The target is the bacterial small ribosomal subunit protein bS16.

Target sequence: MAVQIRMKRVGAINRSQWRIVVADVKMPRDGRFIEEIGSYDPLPLDEKFKINKDRLEYWLGQGARLSPSVKSLIKRAAKKTKKLTGAKS

Starting antibody Fv, with its heavy chain (HC) and light chain (LC) each numbered sequentially: VH: QVQLVQSGAEVKKPGASVKVSCKGSGYTSDDYGMHWVRQAPGQRLEWIGEIMPLINFPKYNQKFKGRVTLTVDISASTAYMELSSLRSEDTAVYYCARNDSEKKSLIWGQGTLVTVSS VL: DVVMTQSPLSLPVTPGEPASISCRSSQSLLNKYLGNRLNWYLQKPGQSPQLLIYGGSNRASGVPDRFSGSGSGTDFTLKISRVEAEDVGVYYCMQSLELPHTFGQGTKVEIK

Modelled complex:
Amino acid sequence: MAVQIRMKRVGAINRSQWRIVVADVKMPRDGRFIEEIGSYDPLPLDEKFKINKDRLEYWLGQGARLSPSVKSLIKRAAKKTKKLTGAKS
Amino acid sequence: QVQLVQSGAEVKKPGASVKVSCKGSGYTSDDYGMHWVRQAPGQRLEWIGEIMPLINFPKYNQKFKGRVTLTVDISASTAYMELSSLRSEDTAVYYCARNDSEKKSLIWGQGTLVTVSS
Amino acid sequence: DVVMTQSPLSLPVTPGEPASISCRSSQSLLNKYLGNRLNWYLQKPGQSPQLLIYGGSNRASGVPDRFSGSGSGTDFTLKISRVEAEDVGVYYCMQSLELPHTFGQGTKVEIK
Repeated sequence: MAVQIRMKRVGAINRSQWRIVVADVKMPRDGRFIEEIGSYDPLPLDEKFKINKDRLEYWLGQGARLSPSVKSLIKRAAKKTKKLTGAKS
Repeated sequence: QVQLVQSGAEVKKPGASVKVSCKGSGYTSDDYGMHWVRQAPGQRLEWIGEIMPLINFPKYNQKFKGRVTLTVDISASTAYMELSSLRSEDTAVYYCARNDSEKKSLIWGQGTLVTVSS
Repeated sequence: DVVMTQSPLSLPVTPGEPASISCRSSQSLLNKYLGNRLNWYLQKPGQSPQLLIYGGSNRASGVPDRFSGSGSGTDFTLKISRVEAEDVGVYYCMQSLELPHTFGQGTKVEIK
């Protein structure tokens, strides 16, 4: 089975929120999943992103692939943690 | 052409520490985890640990816990393994390794010989 | 830790002949979702290891089809249908099911 770490849409029509899930690549985006490992709330000025690092490491180590959107979220979160100075490109 | 280039051989005395570097080229630093593996003379390969650069999250073989520290410098595309309180049994070739972007192969560094002798 | 046991530990071969290496684990390596978590590596003389087989039976990119892996659970086999001179070196199995990942003792394949 090929697995992917991706976002599953939840929330109200004009207030979308996302679960970050491990799922079979053949499964529909919003269908069944193996494990939920995080969440994403795309608030315009207060973006909230959580991910279980231990489960992320486990699944990536076992060969799971990141969707582009999840990879982008992880990169943005890492950038915030490093306290950017604006000199970074 | 993805490559991992490790720092050169080291000779250390018992009780000292060693820090081995592993610099990547031809790939992004936020890809997959970096594994560290060693091979003592005439012995089997031994997994030391893994660090996930994207989230800066290390995992260690309990055999080495307390003596090994894995770190990563994402801006330099370089991973480090530091082993402290060296013993003669730590004499080995130390390798870094990681998956490529396709997950169908592993990329290994050339190895770093660490010799611990009095 | 999961114990990995290879046999034989030394395997002299004649070029063109088949070779077979056995690997046994102290517990099943079969993951419900991911399949068998067993890899085979070749370390040629003076080189770093290279991946041959992953997931018990899948050839890594660029590996010739004379290499095949089989088995499931606790018993795995690497076969070389016709050994070539470039196949000499030490072959290792490794389990990736649990931490720490653990290797077999190695099987030295050499031309006799």

All structures and binding effects described here are computed predictions, not laboratory measurements.

The first candidate combines HC D30A, HC F57E and LC L97N, and it is predicted to impair binding. In the starting design, HC D30 forms salt bridges with target K71 and K75, HC F57 lies against target K53, D54 and E57, and LC L97 just grazes target Q62. The mutant cannot be placed reliably on the target. Losing the salt bridges or putting a carboxylate beside two acidic residues could each be costly, and the starting design stays.

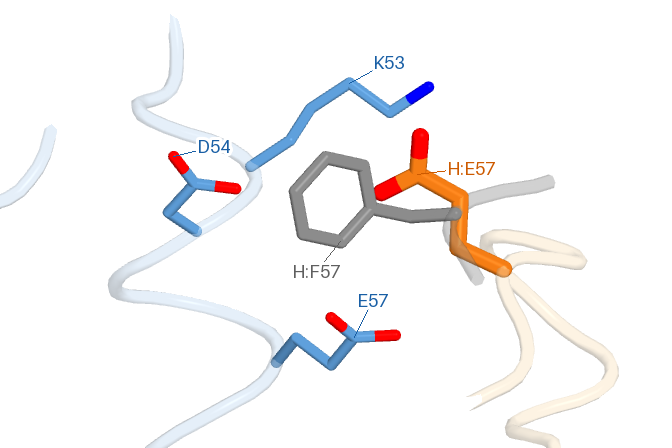
HC F57E beside target K53, D54 and E57, with the old side chain in gray, the new one in orange and target residues in blue. In every panel, a dashed line is a polar contact in that particular model; a bond that most other predictions lack is treated as absent in the text.

HC E50H comes out ahead of the starting design in the prediction. The glutamate in CDR-H2 sits close to target E57, like charge against like charge, whereas histidine packs against E57 and hydrogen bonds to it. The gain probably comes from exchanging a repulsion for a favorable polar contact. HC H50 is carried forward.

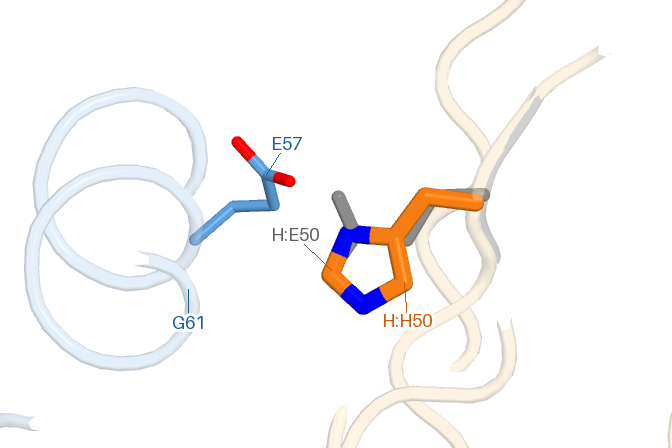
HC E50H with target E57 and G61.

On that background, LC R37N is predicted to impair binding. The CDR-L1 arginine hydrogen bonds to both the backbone and the side chain of target Q62. With asparagine there is no dependable model of the complex, but the shorter side chain likely cannot span the same distance. The arginine stays.

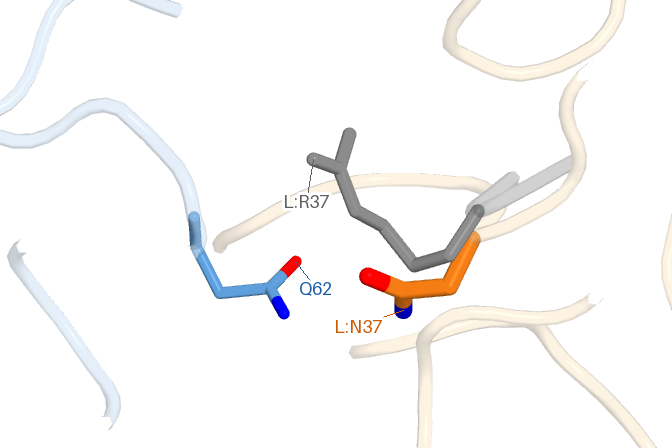
LC R37N with target Q62.

LC L97F leaves predicted binding essentially unchanged. The leucine in CDR-L3 only brushes target Y58 and Q62, and phenylalanine finds no consistent partner, so there seems little to lose or gain. The mutation is not taken up here.

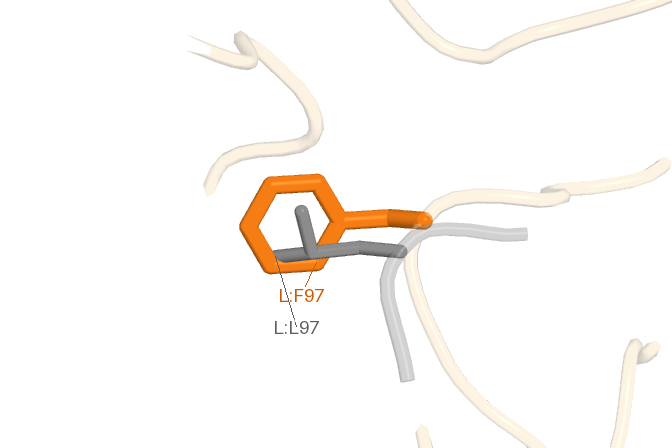
LC L97F, with no target residue near enough to be drawn.

With HC F57T, the candidate falls behind in the prediction. The CDR-H2 phenylalanine covers target K53, D54 and E57, while threonine hardly reaches K53 and E57. Charged side chains still offer methylene groups for a ring to rest on, and a small branched residue presumably leaves that surface uncovered. HC F57 is retained.

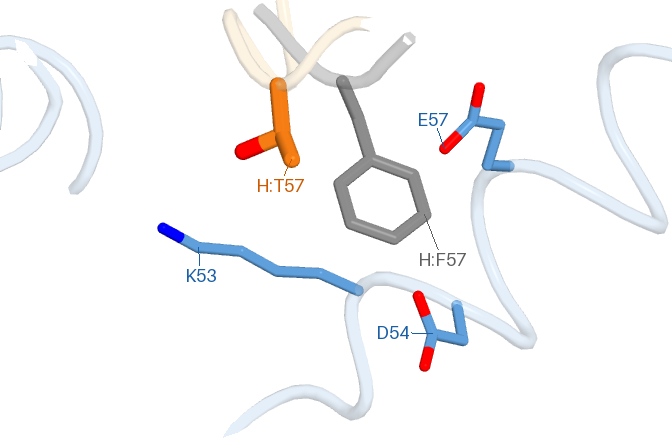
HC F57T beside target K53, D54 and E57.

Together, HC H50K, HC F57K and LC R37Q are predicted to impair binding severely, and none is kept. They remove the histidine bonded to target E57, the ring lying across target K53, D54 and E57, and the arginine holding target Q62. Lysines might look well matched to the acidic patch, yet no reliable binding mode emerges. Complementary charge apparently does not make up for the combined losses, though the mutations cannot be judged separately.

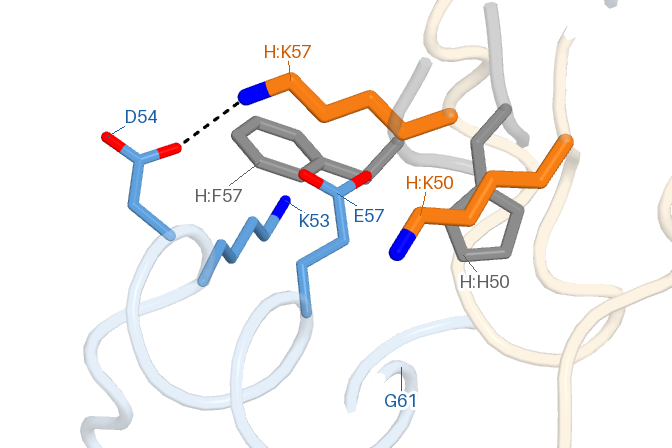
HC F57K and HC H50K among target K53, D54, E57 and G61.

The candidate carrying HC M52L, HC F57T and LC S96G comes out behind the best design so far in the prediction and is set aside. Leucine keeps the methionine's packing against target E57 and L60. Glycine preserves the hydrogen bond to target Q62, which LC 96 makes through its backbone. Threonine, however, only skims target K53, and since HC F57T is also unfavorable alone, it is the likeliest cause.

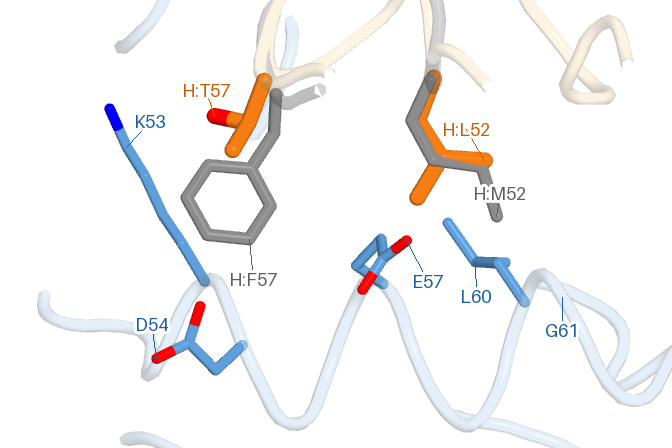
HC M52L and HC F57T with target K53, D54, E57, L60 and G61.

Taken alone, HC M52L makes no appreciable difference to predicted binding. Either hydrophobic side chain rests against target E57 and L60. Elsewhere, HC L54 picks up packing with target K71 while HC D30 loses its salt bridge to target K75, shifts that may offset each other. The position seems to tolerate this conservative exchange, but methionine remains.

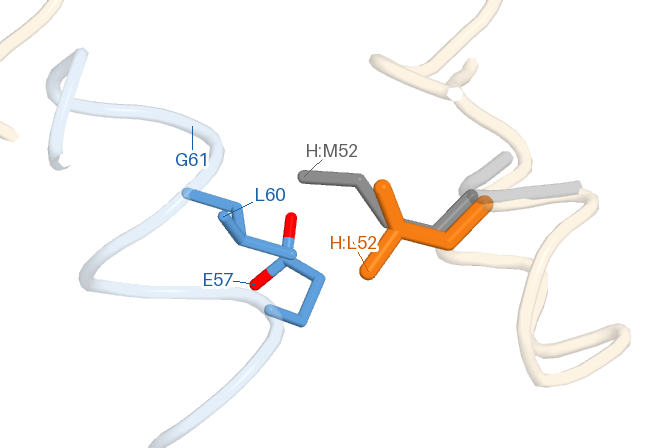
HC M52L with target E57, L60 and G61.

HC H50Y, HC I55W and HC F57Y, made together, come out far behind in the prediction. In the best design so far, HC H50 bonds to target E57, HC I55 sits against target L56, and HC F57 covers the neighboring surface. All three replacements are larger, and the resulting complex is too uncertain to read. Crowding of CDR-H2 against the target helix is plausible, although no single mutation can be blamed. All three are dropped.

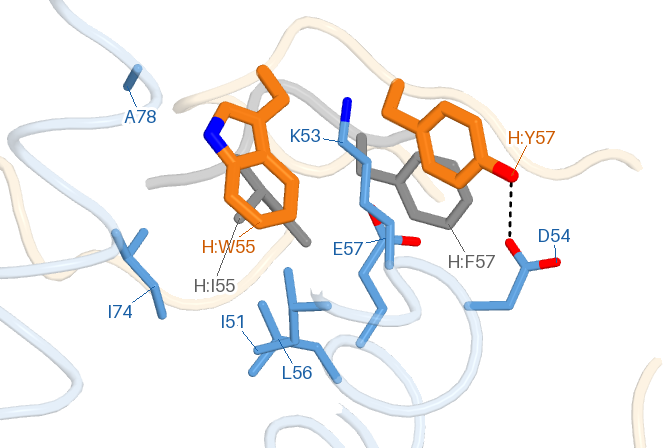
HC I55W and HC F57Y near target residues including K53, D54, L56, E57 and I74.

For HC L54W with HC F57K and HC K59T, the prediction is a large impairment of binding. HC L54 normally nestles against target I74 and K75, and HC K59 forms a salt bridge with target D54 while leaning on target E57. This candidate alters both and removes the HC F57 ring as well. It has no trustworthy placement, perhaps because several CDR-H2 supports go at once, and it is discarded.

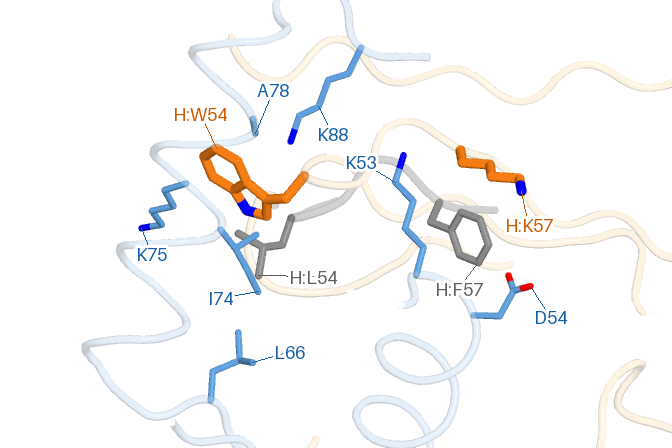
HC L54W and HC F57K near target residues including K53, D54, L66, I74 and K75.

LC R37F is predicted to impair binding. Phenylalanine still packs against target Q62 but cannot make the arginine's hydrogen bonds, and the salt bridge from HC D30 to target K75 also disappears. Read alongside LC R37N, this suggests that the position needs both reach and hydrogen bond donors. Arginine supplies both and is kept.

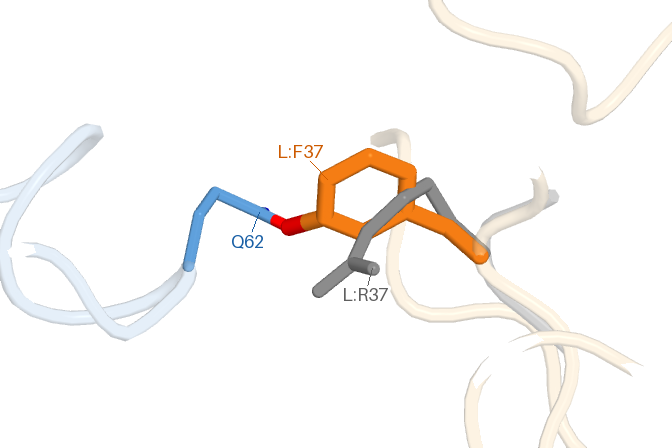
LC R37F with target Q62.

The single mutation HC K59Y puts the candidate far behind in the prediction. Tyrosine cannot reproduce the lysine's salt bridge with target D54, and the binder no longer settles convincingly on the target. A flexible cation probably suits the space beside target D54 and E57 much better than a rigid, neutral ring. The lysine stays.

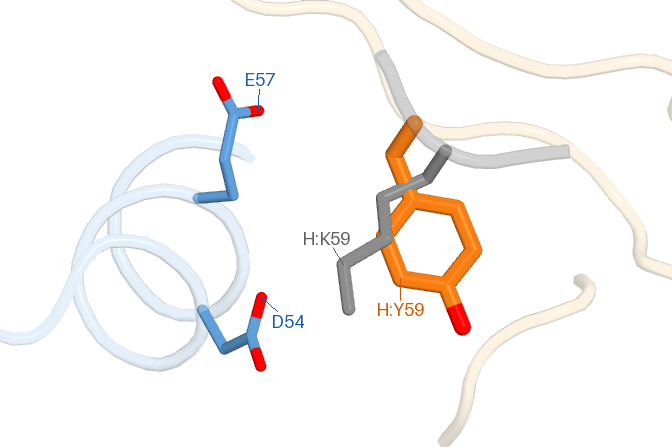
HC K59Y beside target D54 and E57.

In CDR-L1, LC Y33L comes out behind in the prediction. Both tyrosine and leucine pack against target M1 and I34, so the contacts alone do not explain the difference. The broader aromatic face may simply fit this surface better, and tyrosine is retained.

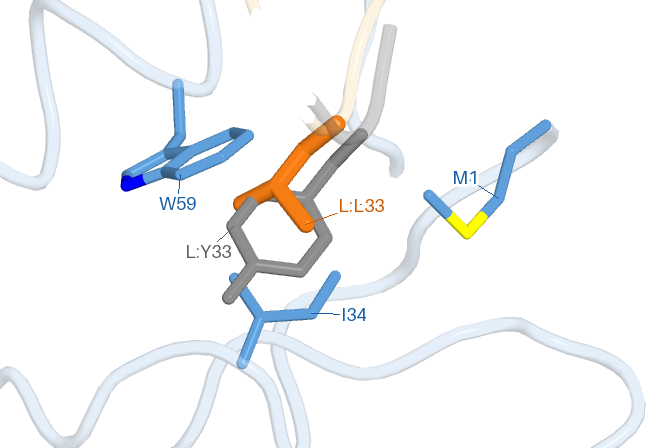
LC Y33L with target M1, I34 and W59.

HC L54D is predicted to impair binding greatly and is not adopted. Leucine offers a nonpolar surface to target I74 and K75, whereas the aspartate variant cannot be positioned with confidence. A nearby lysine might seem to invite an acid, but desolvating a short carboxylate against isoleucine probably costs more than any attraction returns.

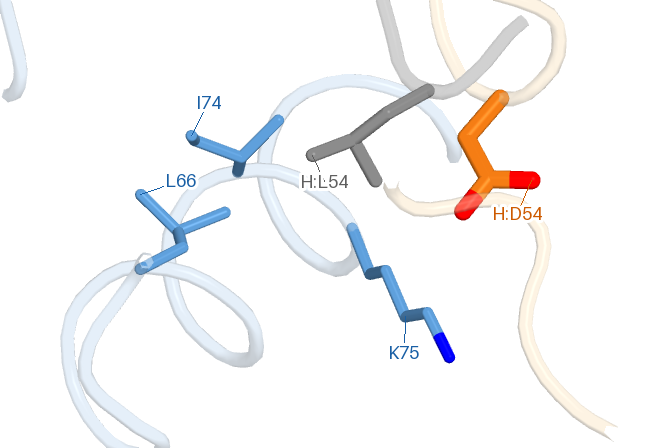
HC L54D, with the variant superimposed on the earlier design's pose, beside target L66, I74 and K75.

LC N31H is predicted to improve binding. Histidine preserves the asparagine's hydrogen bond to target Y58 and adds packing against target W59, while HC L54 gains contact with target K71. The likely advantage is that an imidazole can do the amide's polar job and also present a ring to the tryptophan. LC H31 joins HC H50 in the best design so far.

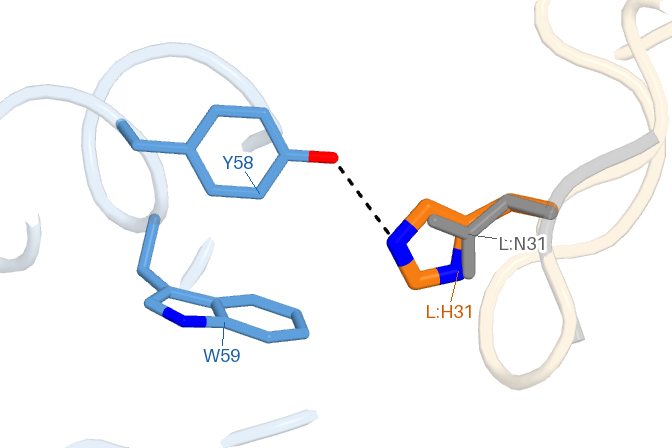
LC N31H with target Y58 and W59.

Adding HC S29F, HC K104M and LC L97F brings the candidate out far ahead in the prediction, and all three are kept. In CDR-H3, methionine packs against target Q62 where lysine had no stable contact. HC 29 has no steady target partner before or after, and LC F97 merely grazes target Q62.

The surrounding interface shifts too. HC N99 and HC S101 now hydrogen bond to the backbone of target G61 and G63, respectively, and HC M52 packs against that same G61. Meanwhile, HC F57 and HC K59 let go of target D54, and LC Y33 leaves target M1. The methionine may help seat CDR-H3, but neither heavy chain mutation is tested alone, so the credit belongs to the combination.

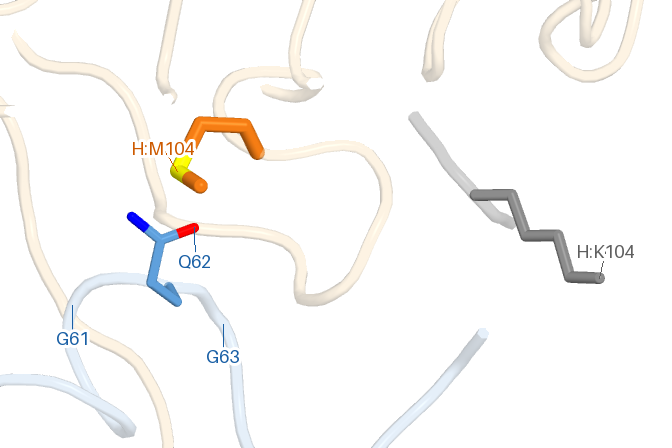
HC K104M, with the previous binder superimposed on the new pose, beside target G61, Q62 and G63.

The best design overall carries HC S29F, HC E50H, HC K104M, LC N31H and LC L97F. It comes out far ahead of the start in the prediction, with a confidently modelled interface.

Final sequence: VH: QVQLVQSGAEVKKPGASVKVSCKGSGYTFDDYGMHWVRQAPGQRLEWIGHIMPLINFPKYNQKFKGRVTLTVDISASTAYMELSSLRSEDTAVYYCARNDSEKMSLIWGQGTLVTVSS VL: DVVMTQSPLSLPVTPGEPASISCRSSQSLLHKYLGNRLNWYLQKPGQSPQLLIYGGSNRASGVPDRFSGSGSGTDFTLKISRVEAEDVGVYYCMQSFELPHTFGQGTKVEIK

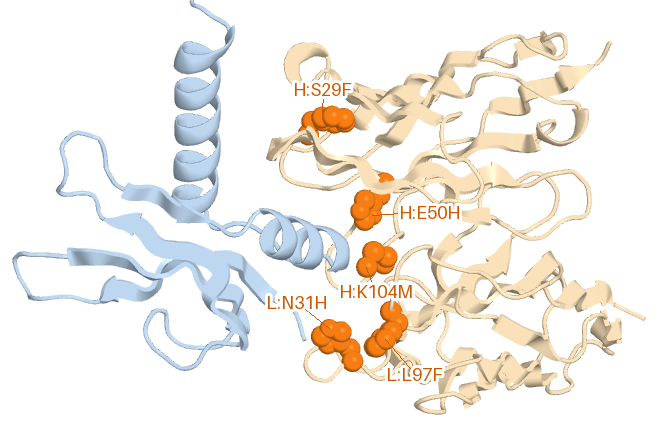
The whole final complex, with the target in pale blue, the binder in pale orange and side chains that differ from the start as orange spheres.

Along the target's K53 to L60 stretch, the predictions favor a mixture of packing and polar complementarity. That means histidine at HC 50 and lysine at HC 59, both paired with target E57 in the final model, phenylalanine at HC 57, and medium-sized hydrophobic residues at HC 52 and HC 55. At the target's K71 to K75 helix, the preferred design places leucine at HC 54, with HC D30 and HC D31 forming salt bridges to target K71.

Around target Q62, the predictions favor the long hydrogen bond donor LC R37, accompanied by the LC 96 backbone and, within the combination tested, methionine at HC 104. Small polar residues at HC 99 and HC 101 engage the adjacent target backbone, and HC Y32 bonds to target R65. Histidine at LC 31 suits target Y58 and W59, while LC Y33 and LC L34 cover the nonpolar surface around target I34 and V3.

The changes to avoid, on these predictions, are an acid at HC 50 or HC 54, a smaller nonaromatic residue at HC 57 or LC 33, and loss of the long basic side chains at HC 59 and LC 37. Enlarging several CDR-H2 residues at once is also disfavored.